User: The target is the Retrovirus-related Pol polyprotein from transposon TNT 1-94, from Linum trigynum, possibly just one domain of it. The binder is an 87-residue minibinder.
Target sequence: MSEGSSFAQVCIPKFDGDFDHWSLLMENLLRSKEYWGVVSDGFKEPGEGEELTDAKSKRLEELKLKDLKAKNYLFSSIDKVILKTITKKRTAKELWDSMRVKYQGSARVQKAQLQDLRRILNSLR
Starting design: SKEVDDIIYTIELLKIAARAYLEEGDLEAKSAMKLASRIILELLKNAGLSEARNRVRKLIDRAAKAKDVNEAVRLIDEMIRIAKEQQ

Predicted structure:
């Protein structure tokens, strides 16, 4: 690869309704970039008026940048139409958790619905 | 409001990414700036803040062309001021 962290050099999994498969591939990508921790655990924001040392402020900025980069991968992997249906997506963790809540198991449900339709069609013969 | 708080938060992310790109050559931060800009404009649209959105869009376009970090930060700080006017 070039020495850059080129976004275009990464094969980004595309969400196709199968959350279990997509989430495994996406977690692996995010781990390879060392972004998984901010996605899985999030990060602590300071309270209103809380003073931060220079070191803590720098660390917070690093975590916020990492979070934004992780969101960039996640947004690139999810259709715009689907993203519009998700309200809690301020952070990468929020988006990840919202996808899990909304879509975990959905491919299995879709498969079961197709199997039920075939059973119904066969009974009409 | 939570809507305006989310807008300001995302503008601050844009500033962090701009510094990383312009000061350190961080190309993933440059790509992330595009996402932050898109989210800012979407949040302004969803909040019904069309005049503020038009003003911020122009500043985003100028910040994307900025030659140095000081110019970019100045433009982004103006976006923060516009967002705070909506509170």
């Amino acid at each position: 690869m070039s020495e850059g962290s080129s976004f275009a050099q990464v094969c980004i999994p595309k969400f196709d309704g199968d959350f279990d498969h997509w989430s495994l591939l996406m977690e692996n990508l995010l781990r390879s970039k060392e972004y998984w921790g901010v996605v899985s655990d999030g990060f602590k924001e300071p309270g209103e008026g809380e003073e931060l040392t220079d070191a803590k402020s720098k660390r917070l900025e690093e975590l916020k940048l990492k979070d934004l980069k992780a969101k960039n991968y996640l947004f690139s992997s999810i259709d715009k139409v689907i993203l519009k249906t998700i309200t809690k997506k301020r952070t990468a963790k929020e988006l990840w958790d919202s996808m899990r809540v909304k879509y975990q198991g959905s491919a299995r449900v879709q498969k079961a619905q197709l199997q039920d339709l075939r059973r119904i069609l066969n009974s009409l013969r | 409001s939570k809507e305006v708080d989310d807008i300001i938060y995302t503008i601050e992310l844009l500033k962090i990414a701009a510094r990383a790109y312009l000061e350190e050559g961080d190309l993933e931060a440059k790509s992330a700036m595009k996402l932050a800009s898109r989210i800012i404009l979407e949040l302004l649209k969803n909040a019904g803040l069309s005049e503020a959105r038009n003003r911020v869009r122009k500043l985003i376009d100028r910040a994307a062309k900025a030659k140095d970090v000081n110019e970019a930060v100045r433009l982004i700080d103006e976006m923060i001021r516009i967002a705070k006017e909506q509170q």
Where do they meet?

Reply: The binder's first two helices lie mainly on a helical target surface rich in lysine: Lys33, Lys64, Lys69, Lys71 and Lys80, with Leu65, Leu68 and Phe75 as greasy spots between them. Arg90 sits in a nearby loop. On the binder, Asp6, Asp26 and Glu28 form salt bridges with Arg90, Lys69 and Lys33, while Leu13, Ile16, Ala32, Leu35, Ala36 and Ile39 supply nonpolar contacts. Everything here, poses and outcomes alike, is computed from a model's own scoring of the interface; nothing has been measured.

User: The first step puts aspartate in place of Ser31, on helix 2, which hydrogen-bonds to the target's Asn72. Could that edit boost the binder's predicted avidity for the target?

Reply: Yes, it is predicted to boost binding, and it becomes the incumbent. Yet Asp31 makes only a slight contact with Asn72, and the hydrogen bond is gone, so the contacts don't explain the gain. A negative charge near so many lysines may help.

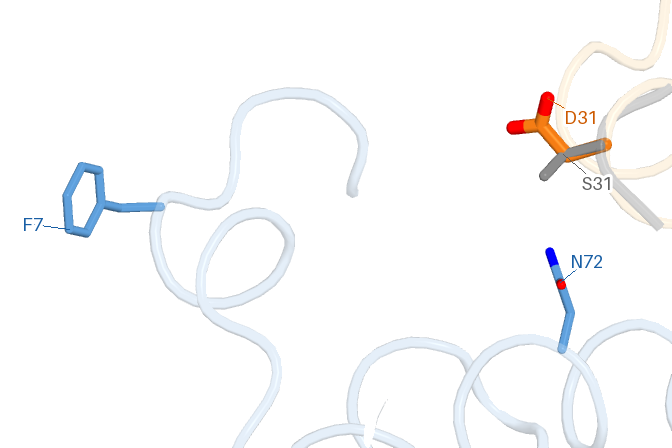
Aspartate in place of Ser31, with the old side chain gray, the new one orange and the target's Phe7 and Asn72 blue. Only one of the repeated predictions is pictured each time, with dashes for its possible hydrogen bonds; a bond that most other predictions lack is treated as absent in the text.

User: Next, proline in place of Ala29, a helix 2 residue lightly touching the target's Leu65 and Lys69. Relative to the incumbent, would it be expected to raise or lower predicted binding?

Reply: Lower it, most likely, and by a lot. The incumbent stays. The model no longer settles on a trustworthy placement, perhaps because proline disrupts the helix.

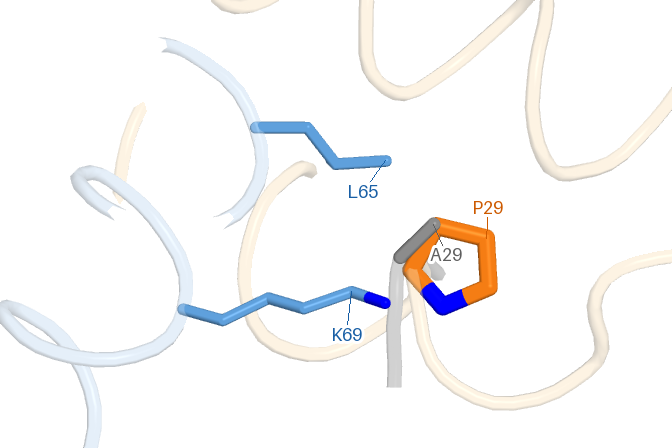
Proline in place of Ala29, laid onto the earlier design's pose, with the target's Leu65 and Lys69.

User: Identify the impact of tryptophan in place of Ala17 on predicted binding strength. Ala17 is on helix 1, in light contact with the target's Leu65 and Leu68.

Reply: Predicted binding strength decreases sharply, so the edit is dropped. No reliable docking comes out of the model. Tryptophan is far bulkier than alanine, and there is probably no room for it here.

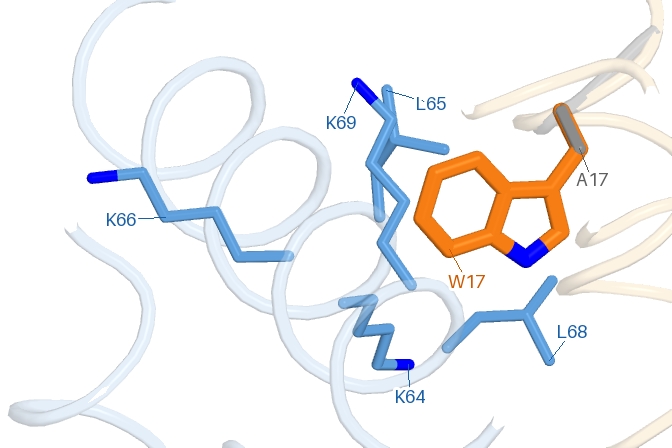
Tryptophan in place of Ala17, laid onto the earlier design's pose, with the target's Lys64, Leu65, Lys66, Leu68 and Lys69.

User: Back to Ala29, beside Leu65 and Lys69, this time with glutamine. Is this variant predicted to be a tighter or a looser binder than the incumbent?

Reply: Much looser, by prediction, and the incumbent is kept. Again the pose can't be trusted. Glutamine is longer and polar, which likely suits this close-set spot poorly.

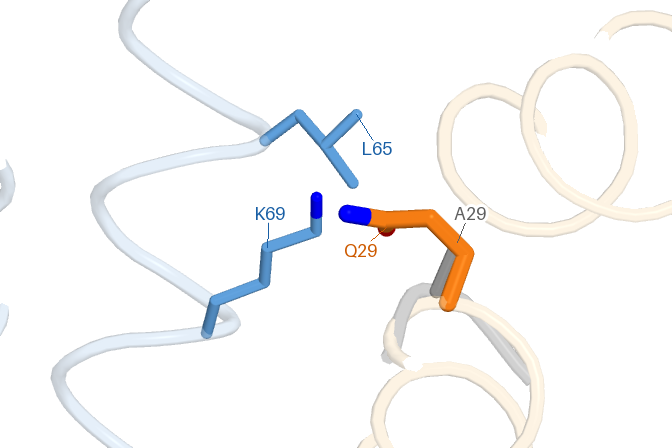
Glutamine in place of Ala29, laid onto the earlier design's pose, with the target's Leu65 and Lys69.

User: Now glutamate in place of Asp5, near the start of helix 1, where the aspartate just reaches the target's Arg90. Could it boost predicted avidity?

Reply: No, predicted binding stays about level, and the incumbent is unchanged. Glu5 has no lasting contact with the target. The negative charge is kept, and the contact given up was slight to begin with.

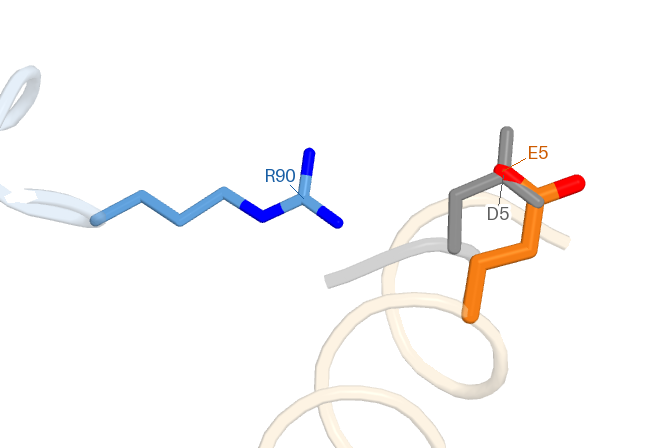
Glutamate in place of Asp5, with the target's Arg90.

User: Leu13, on helix 1, rests against the target's Lys64 and Leu68. Would proline in its place be expected to raise or lower predicted binding relative to the incumbent?

Reply: Lower it, most likely, and severely; the edit is not carried forward. Pro13 keeps just a light touch on Leu68. Contacts also vanish elsewhere: Arg19's salt bridge with Glu61, Leu35's packing on Lys71 and Ala36's on Leu68. That spread suggests a disturbed helix as well as a lost side chain.

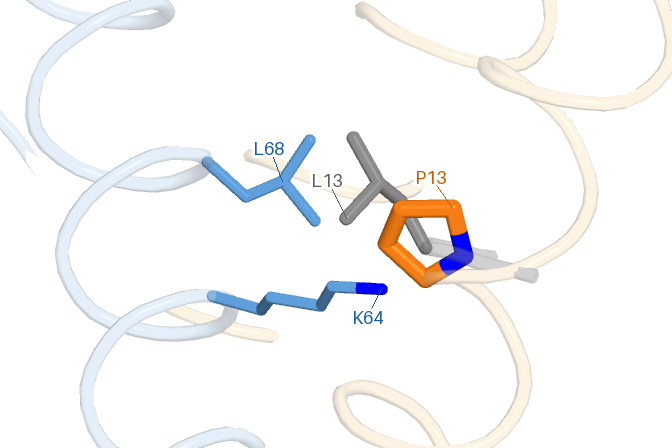
Proline in place of Leu13, with the target's Lys64 and Leu68.

User: Identify the predicted impact of glutamate in place of Ala29, the small residue near Leu65 and Lys69.

Reply: Binding strength is predicted to fall steeply, and the incumbent stands. The model finds no dependable pose, even though a negative charge near Lys69 looks attractive on paper. As with glutamine, the added size and polarity probably cost more than any charge pairing returns.

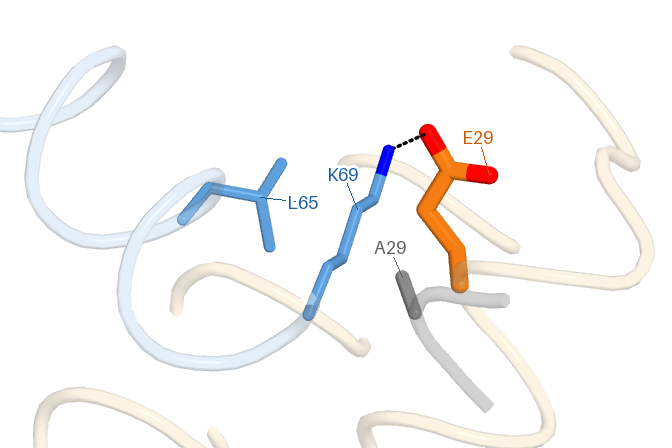
Glutamate in place of Ala29, laid onto the earlier design's pose, with the target's Leu65 and Lys69.

User: Isoleucine in place of Leu13 keeps a greasy side chain of the same size against Lys64 and Leu68. Is it predicted to be tighter or looser than the incumbent?

Reply: Far looser, according to the model, so Leu13 remains. Confidence in the docking is lost. Isoleucine is as nonpolar as leucine and differs only in where it branches, so the contacts offer no clear reason for so large a drop.

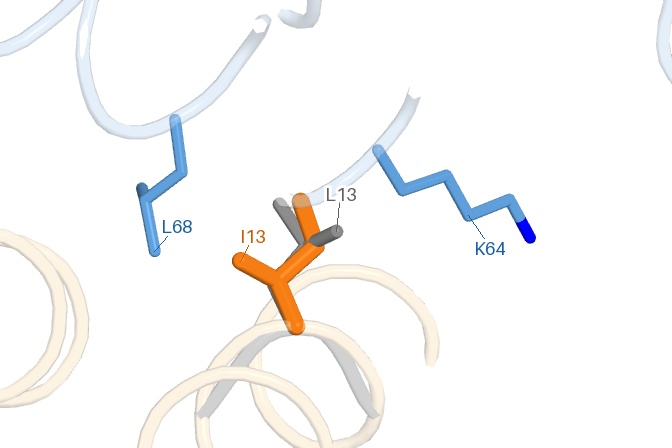
Isoleucine in place of Leu13, laid onto the earlier design's pose, with the target's Lys64 and Leu68.

User: Ala32, on helix 2, packs against the target's Leu68. Could histidine there boost predicted avidity?

Reply: No, it is predicted to weaken binding, and drastically. The incumbent holds. The modelled complex becomes unreliable, plausibly because a larger, polar ring replaces a small nonpolar group beside a leucine.

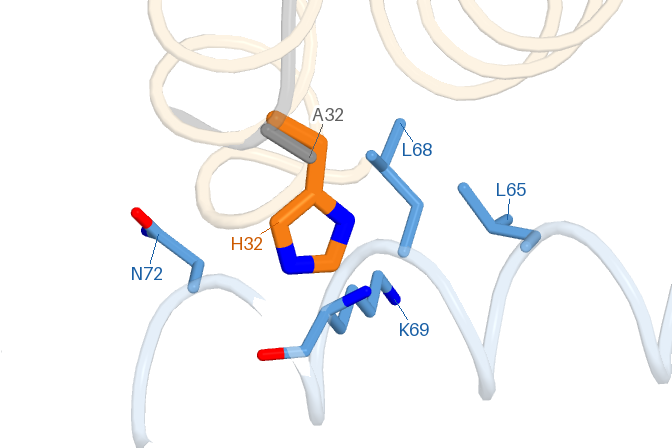
Histidine in place of Ala32, laid onto the earlier design's pose, with the target's Leu65, Leu68, Lys69 and Asn72.

User: Glu28, on helix 2, is busy: a salt bridge with the target's Lys33, hydrogen bonds to Tyr35 and Tyr73, and packing on Lys69. Would proline there be expected to raise or lower predicted binding?

Reply: Lower it, most likely, by a wide margin, so Glu28 stays in the incumbent. No convincing pose remains. Proline has no charge to offer Lys33 and may also strain the helix; this edit can't separate the two.

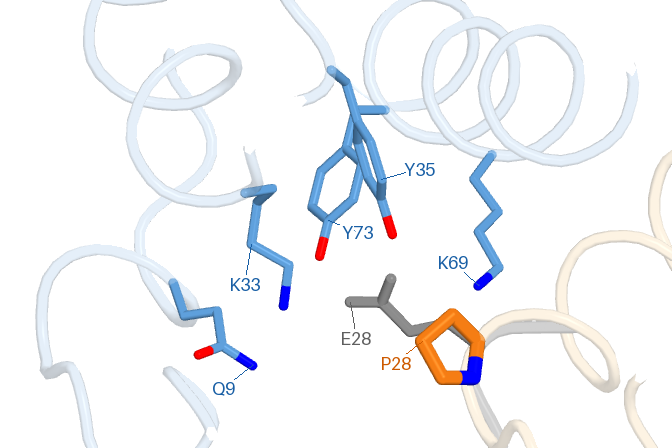
Proline in place of Glu28, laid onto the earlier design's pose, with the target's Gln9, Lys33, Tyr35, Lys69 and Tyr73.

User: Identify the predicted impact of glutamate in place of Asp26, the loop residue in a salt bridge with the target's Lys69.

Reply: Binding strength is expected to drop heavily, and the edit is set aside. The model can't place the complex with confidence. The charge is the same, so the extra length is the likelier problem.

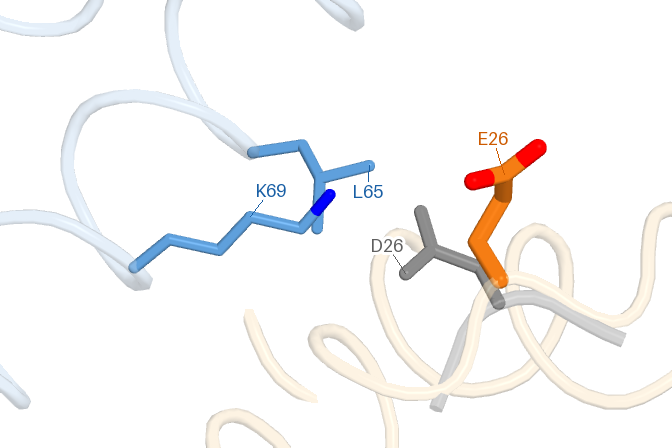
Glutamate in place of Asp26, laid onto the earlier design's pose, with the target's Leu65 and Lys69.

User: Leu35, on helix 2, packs on the target's Lys71, Asn72 and Phe75. Is a variant with phenylalanine there predicted to be tighter or looser than the incumbent?

Reply: Tighter, by prediction, and it becomes the new incumbent, carrying both Asp31 and Phe35. Phe35 keeps all three contacts and adds Leu68. A larger aromatic side chain probably covers more of this partly greasy patch.

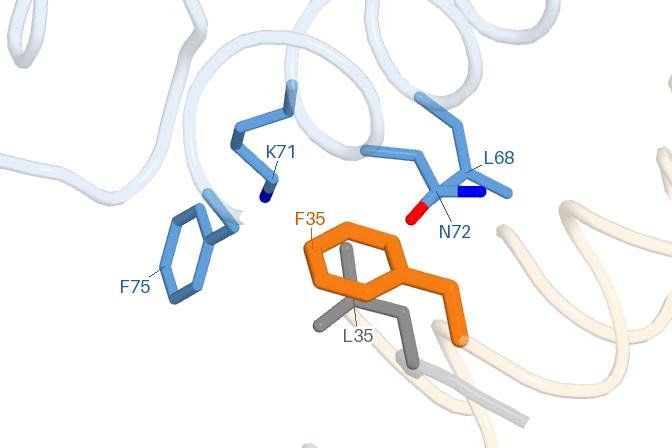
Phenylalanine in place of Leu35, with the target's Leu68, Lys71, Asn72 and Phe75.

User: From that design, leucine in place of Ala20, a helix 1 residue brushing the target's Leu65. Could it boost predicted avidity?

Reply: No, it is predicted to weaken binding, and greatly. The incumbent is retained. The pose is no longer dependable. Leucine is nonpolar enough for Leu65, so its added bulk is the probable fault.

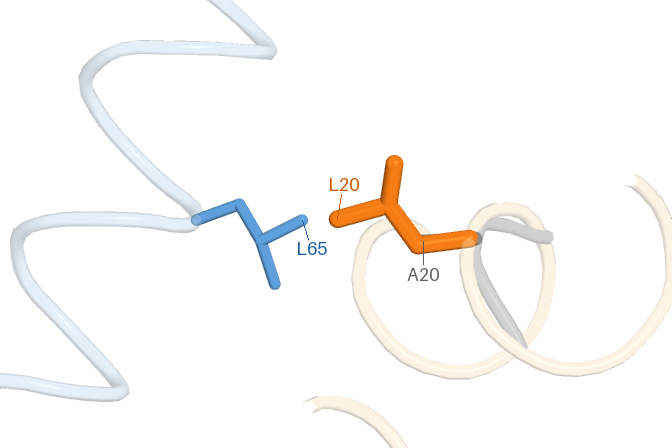
Leucine in place of Ala20, laid onto the earlier design's pose, with the target's Leu65.

User: Leu13 again, against Lys64 and Leu68, now with methionine. Would predicted binding rise or fall relative to the incumbent?

Reply: Neither; the prediction leaves binding about unchanged, and the incumbent stays. Met13 packs on the same two residues, as a flexible nonpolar side chain plausibly can. Nearby, the binder's Tyr9 loses its hydrogen bond to the target's Glu45, with no visible net cost.

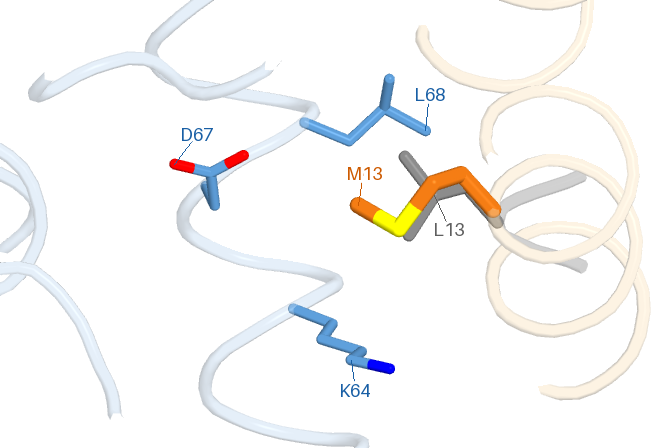
Methionine in place of Leu13, with the target's Lys64, Asp67 and Leu68.

User: Identify the predicted impact of tryptophan in place of Asp26, the partner of Lys69.

Reply: Predicted binding strength decreases markedly, so Asp26 is kept. The binder shifts to a different pose, with Trp26 against the target's Gln110, Gln113 and Leu114. Tryptophan carries no charge to pair with Lys69, which may be why the original arrangement is lost.

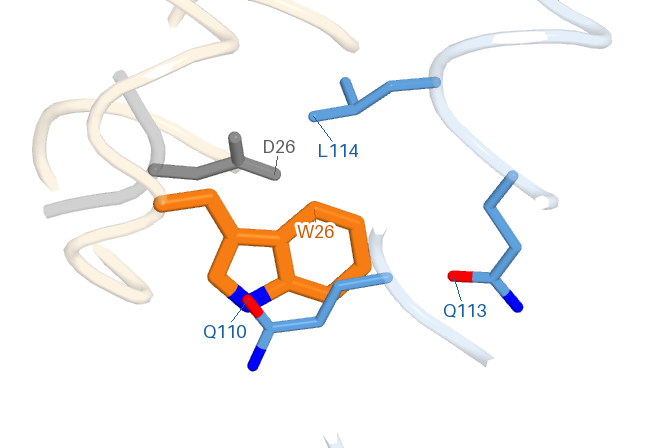
Tryptophan in place of Asp26, with the old binder laid onto the new pose and the target's Gln110, Gln113 and Leu114.

User: Lysine in place of Glu42 reverses a charge on helix 2, where the glutamate makes slight contact with the target's Lys80. Is it predicted to be tighter or looser?

Reply: Neither; predicted affinity matches the incumbent, which stays. Lys42 has no stable contact with the target. Like charges should repel, but this spot seems too loosely engaged for that to matter.

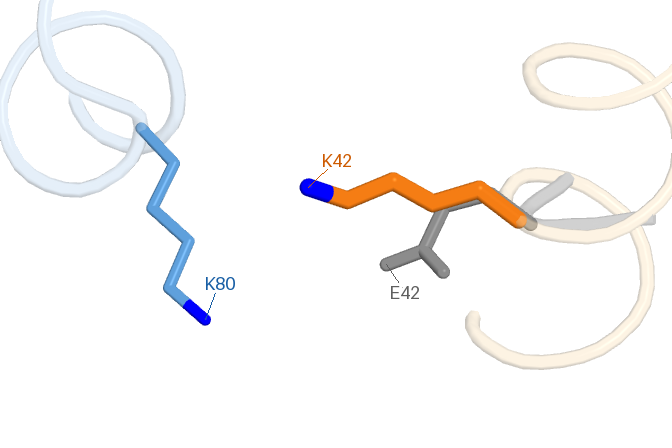
Lysine in place of Glu42, with the target's Lys80.

User: Ala36, on helix 2, packs on the target's Leu68. Could phenylalanine there boost predicted avidity?

Reply: No, predicted binding stays about level, and the incumbent is unchanged. Phe36 reaches Leu68, Lys71, Asn72 and Phe75, Ala20 now packs on Leu65, and Glu42 gains a salt bridge with Lys80. Against that, Phe35 loses Leu68 and Lys71, and Ile39 loses Phe75. The second aromatic seems largely to take over contacts already made.

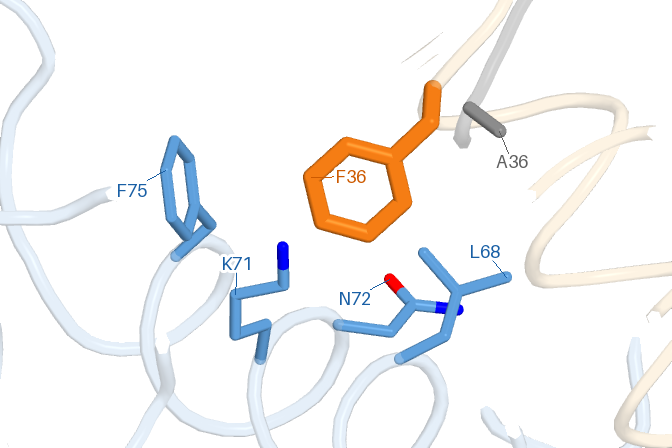
Phenylalanine in place of Ala36, with the target's Leu68, Lys71, Asn72 and Phe75.

User: Leucine in place of Ala17, which lightly touches Leu65 and Leu68: would it be expected to raise or lower predicted binding relative to the incumbent?

Reply: Lower it, most likely, and by a large amount, so the alanine remains. No pose earns confidence. Leucine is smaller than the tryptophan tried earlier, yet probably still too big here.

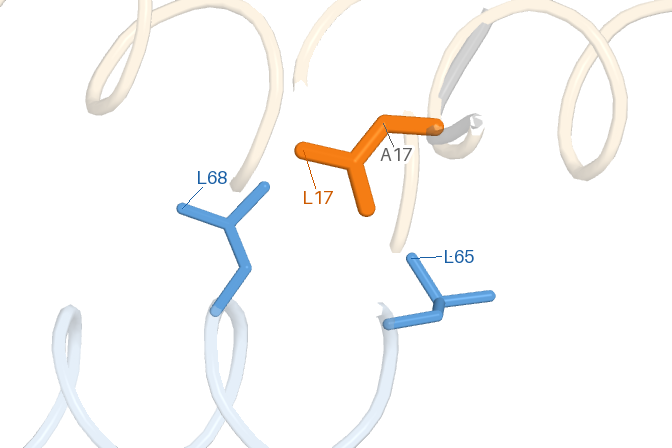
Leucine in place of Ala17, laid onto the earlier design's pose, with the target's Leu65 and Leu68.

User: Identify the predicted impact of valine in place of Leu13, at the contact with Lys64 and Leu68.

Reply: Binding strength is predicted to be about unaffected, and the incumbent stands. Val13 still packs on both residues. Tyr9 gains packing on Lys64 but loses its hydrogen bond to Glu45. Valine is smaller but still nonpolar, which may be enough.

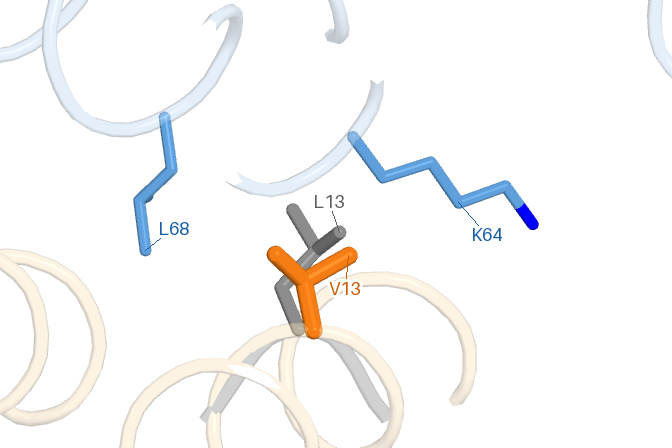
Valine in place of Leu13, with the target's Lys64 and Leu68.

User: Which design is best overall?

Reply: The one with aspartate at 31 and phenylalanine at 35, predicted to be far better than the start.
Final design: SKEVDDIIYTIELLKIAARAYLEEGDLEAKDAMKFASRIILELLKNAGLSEARNRVRKLIDRAAKAKDVNEAVRLIDEMIRIAKEQQ

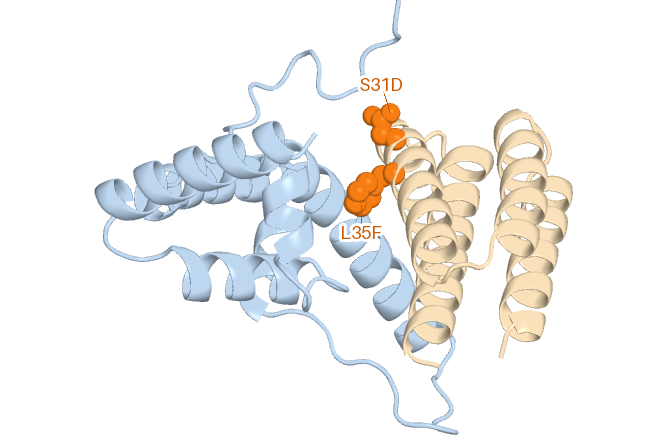
The whole final complex, target pale blue and binder pale orange, with the changed side chains as orange spheres.

User: So what does this target want from a binder?

Reply: The predictions favor acidic side chains facing its basic residues. Asp26 pairs with Lys69, and neither a longer acid nor an uncharged aromatic was tolerated. Glu28 engages Lys33, Tyr35, Tyr73 and Lys69, though only proline was tried there. Asp6 pairs with Arg90 but was never tested. Aspartate at 31 is predicted to help, for reasons the contacts leave open.

Around Leu68 and Phe75 they favor nonpolar side chains, with a broad aromatic at 35. Position 13 accepts leucine, methionine or valine, but not proline; isoleucine's failure is unexplained, and it was tried before Phe35 was in place.

Where the helices sit close to the target, small residues are favored. Every larger replacement tried at 17, 20, 29 and 32 was costly in the predictions, so avoid bulk there, and avoid proline within the contacting helices. Position 36 is an exception: it takes phenylalanine, but without gain. Positions 5 and 42, at the edge, matter little in the edits tried.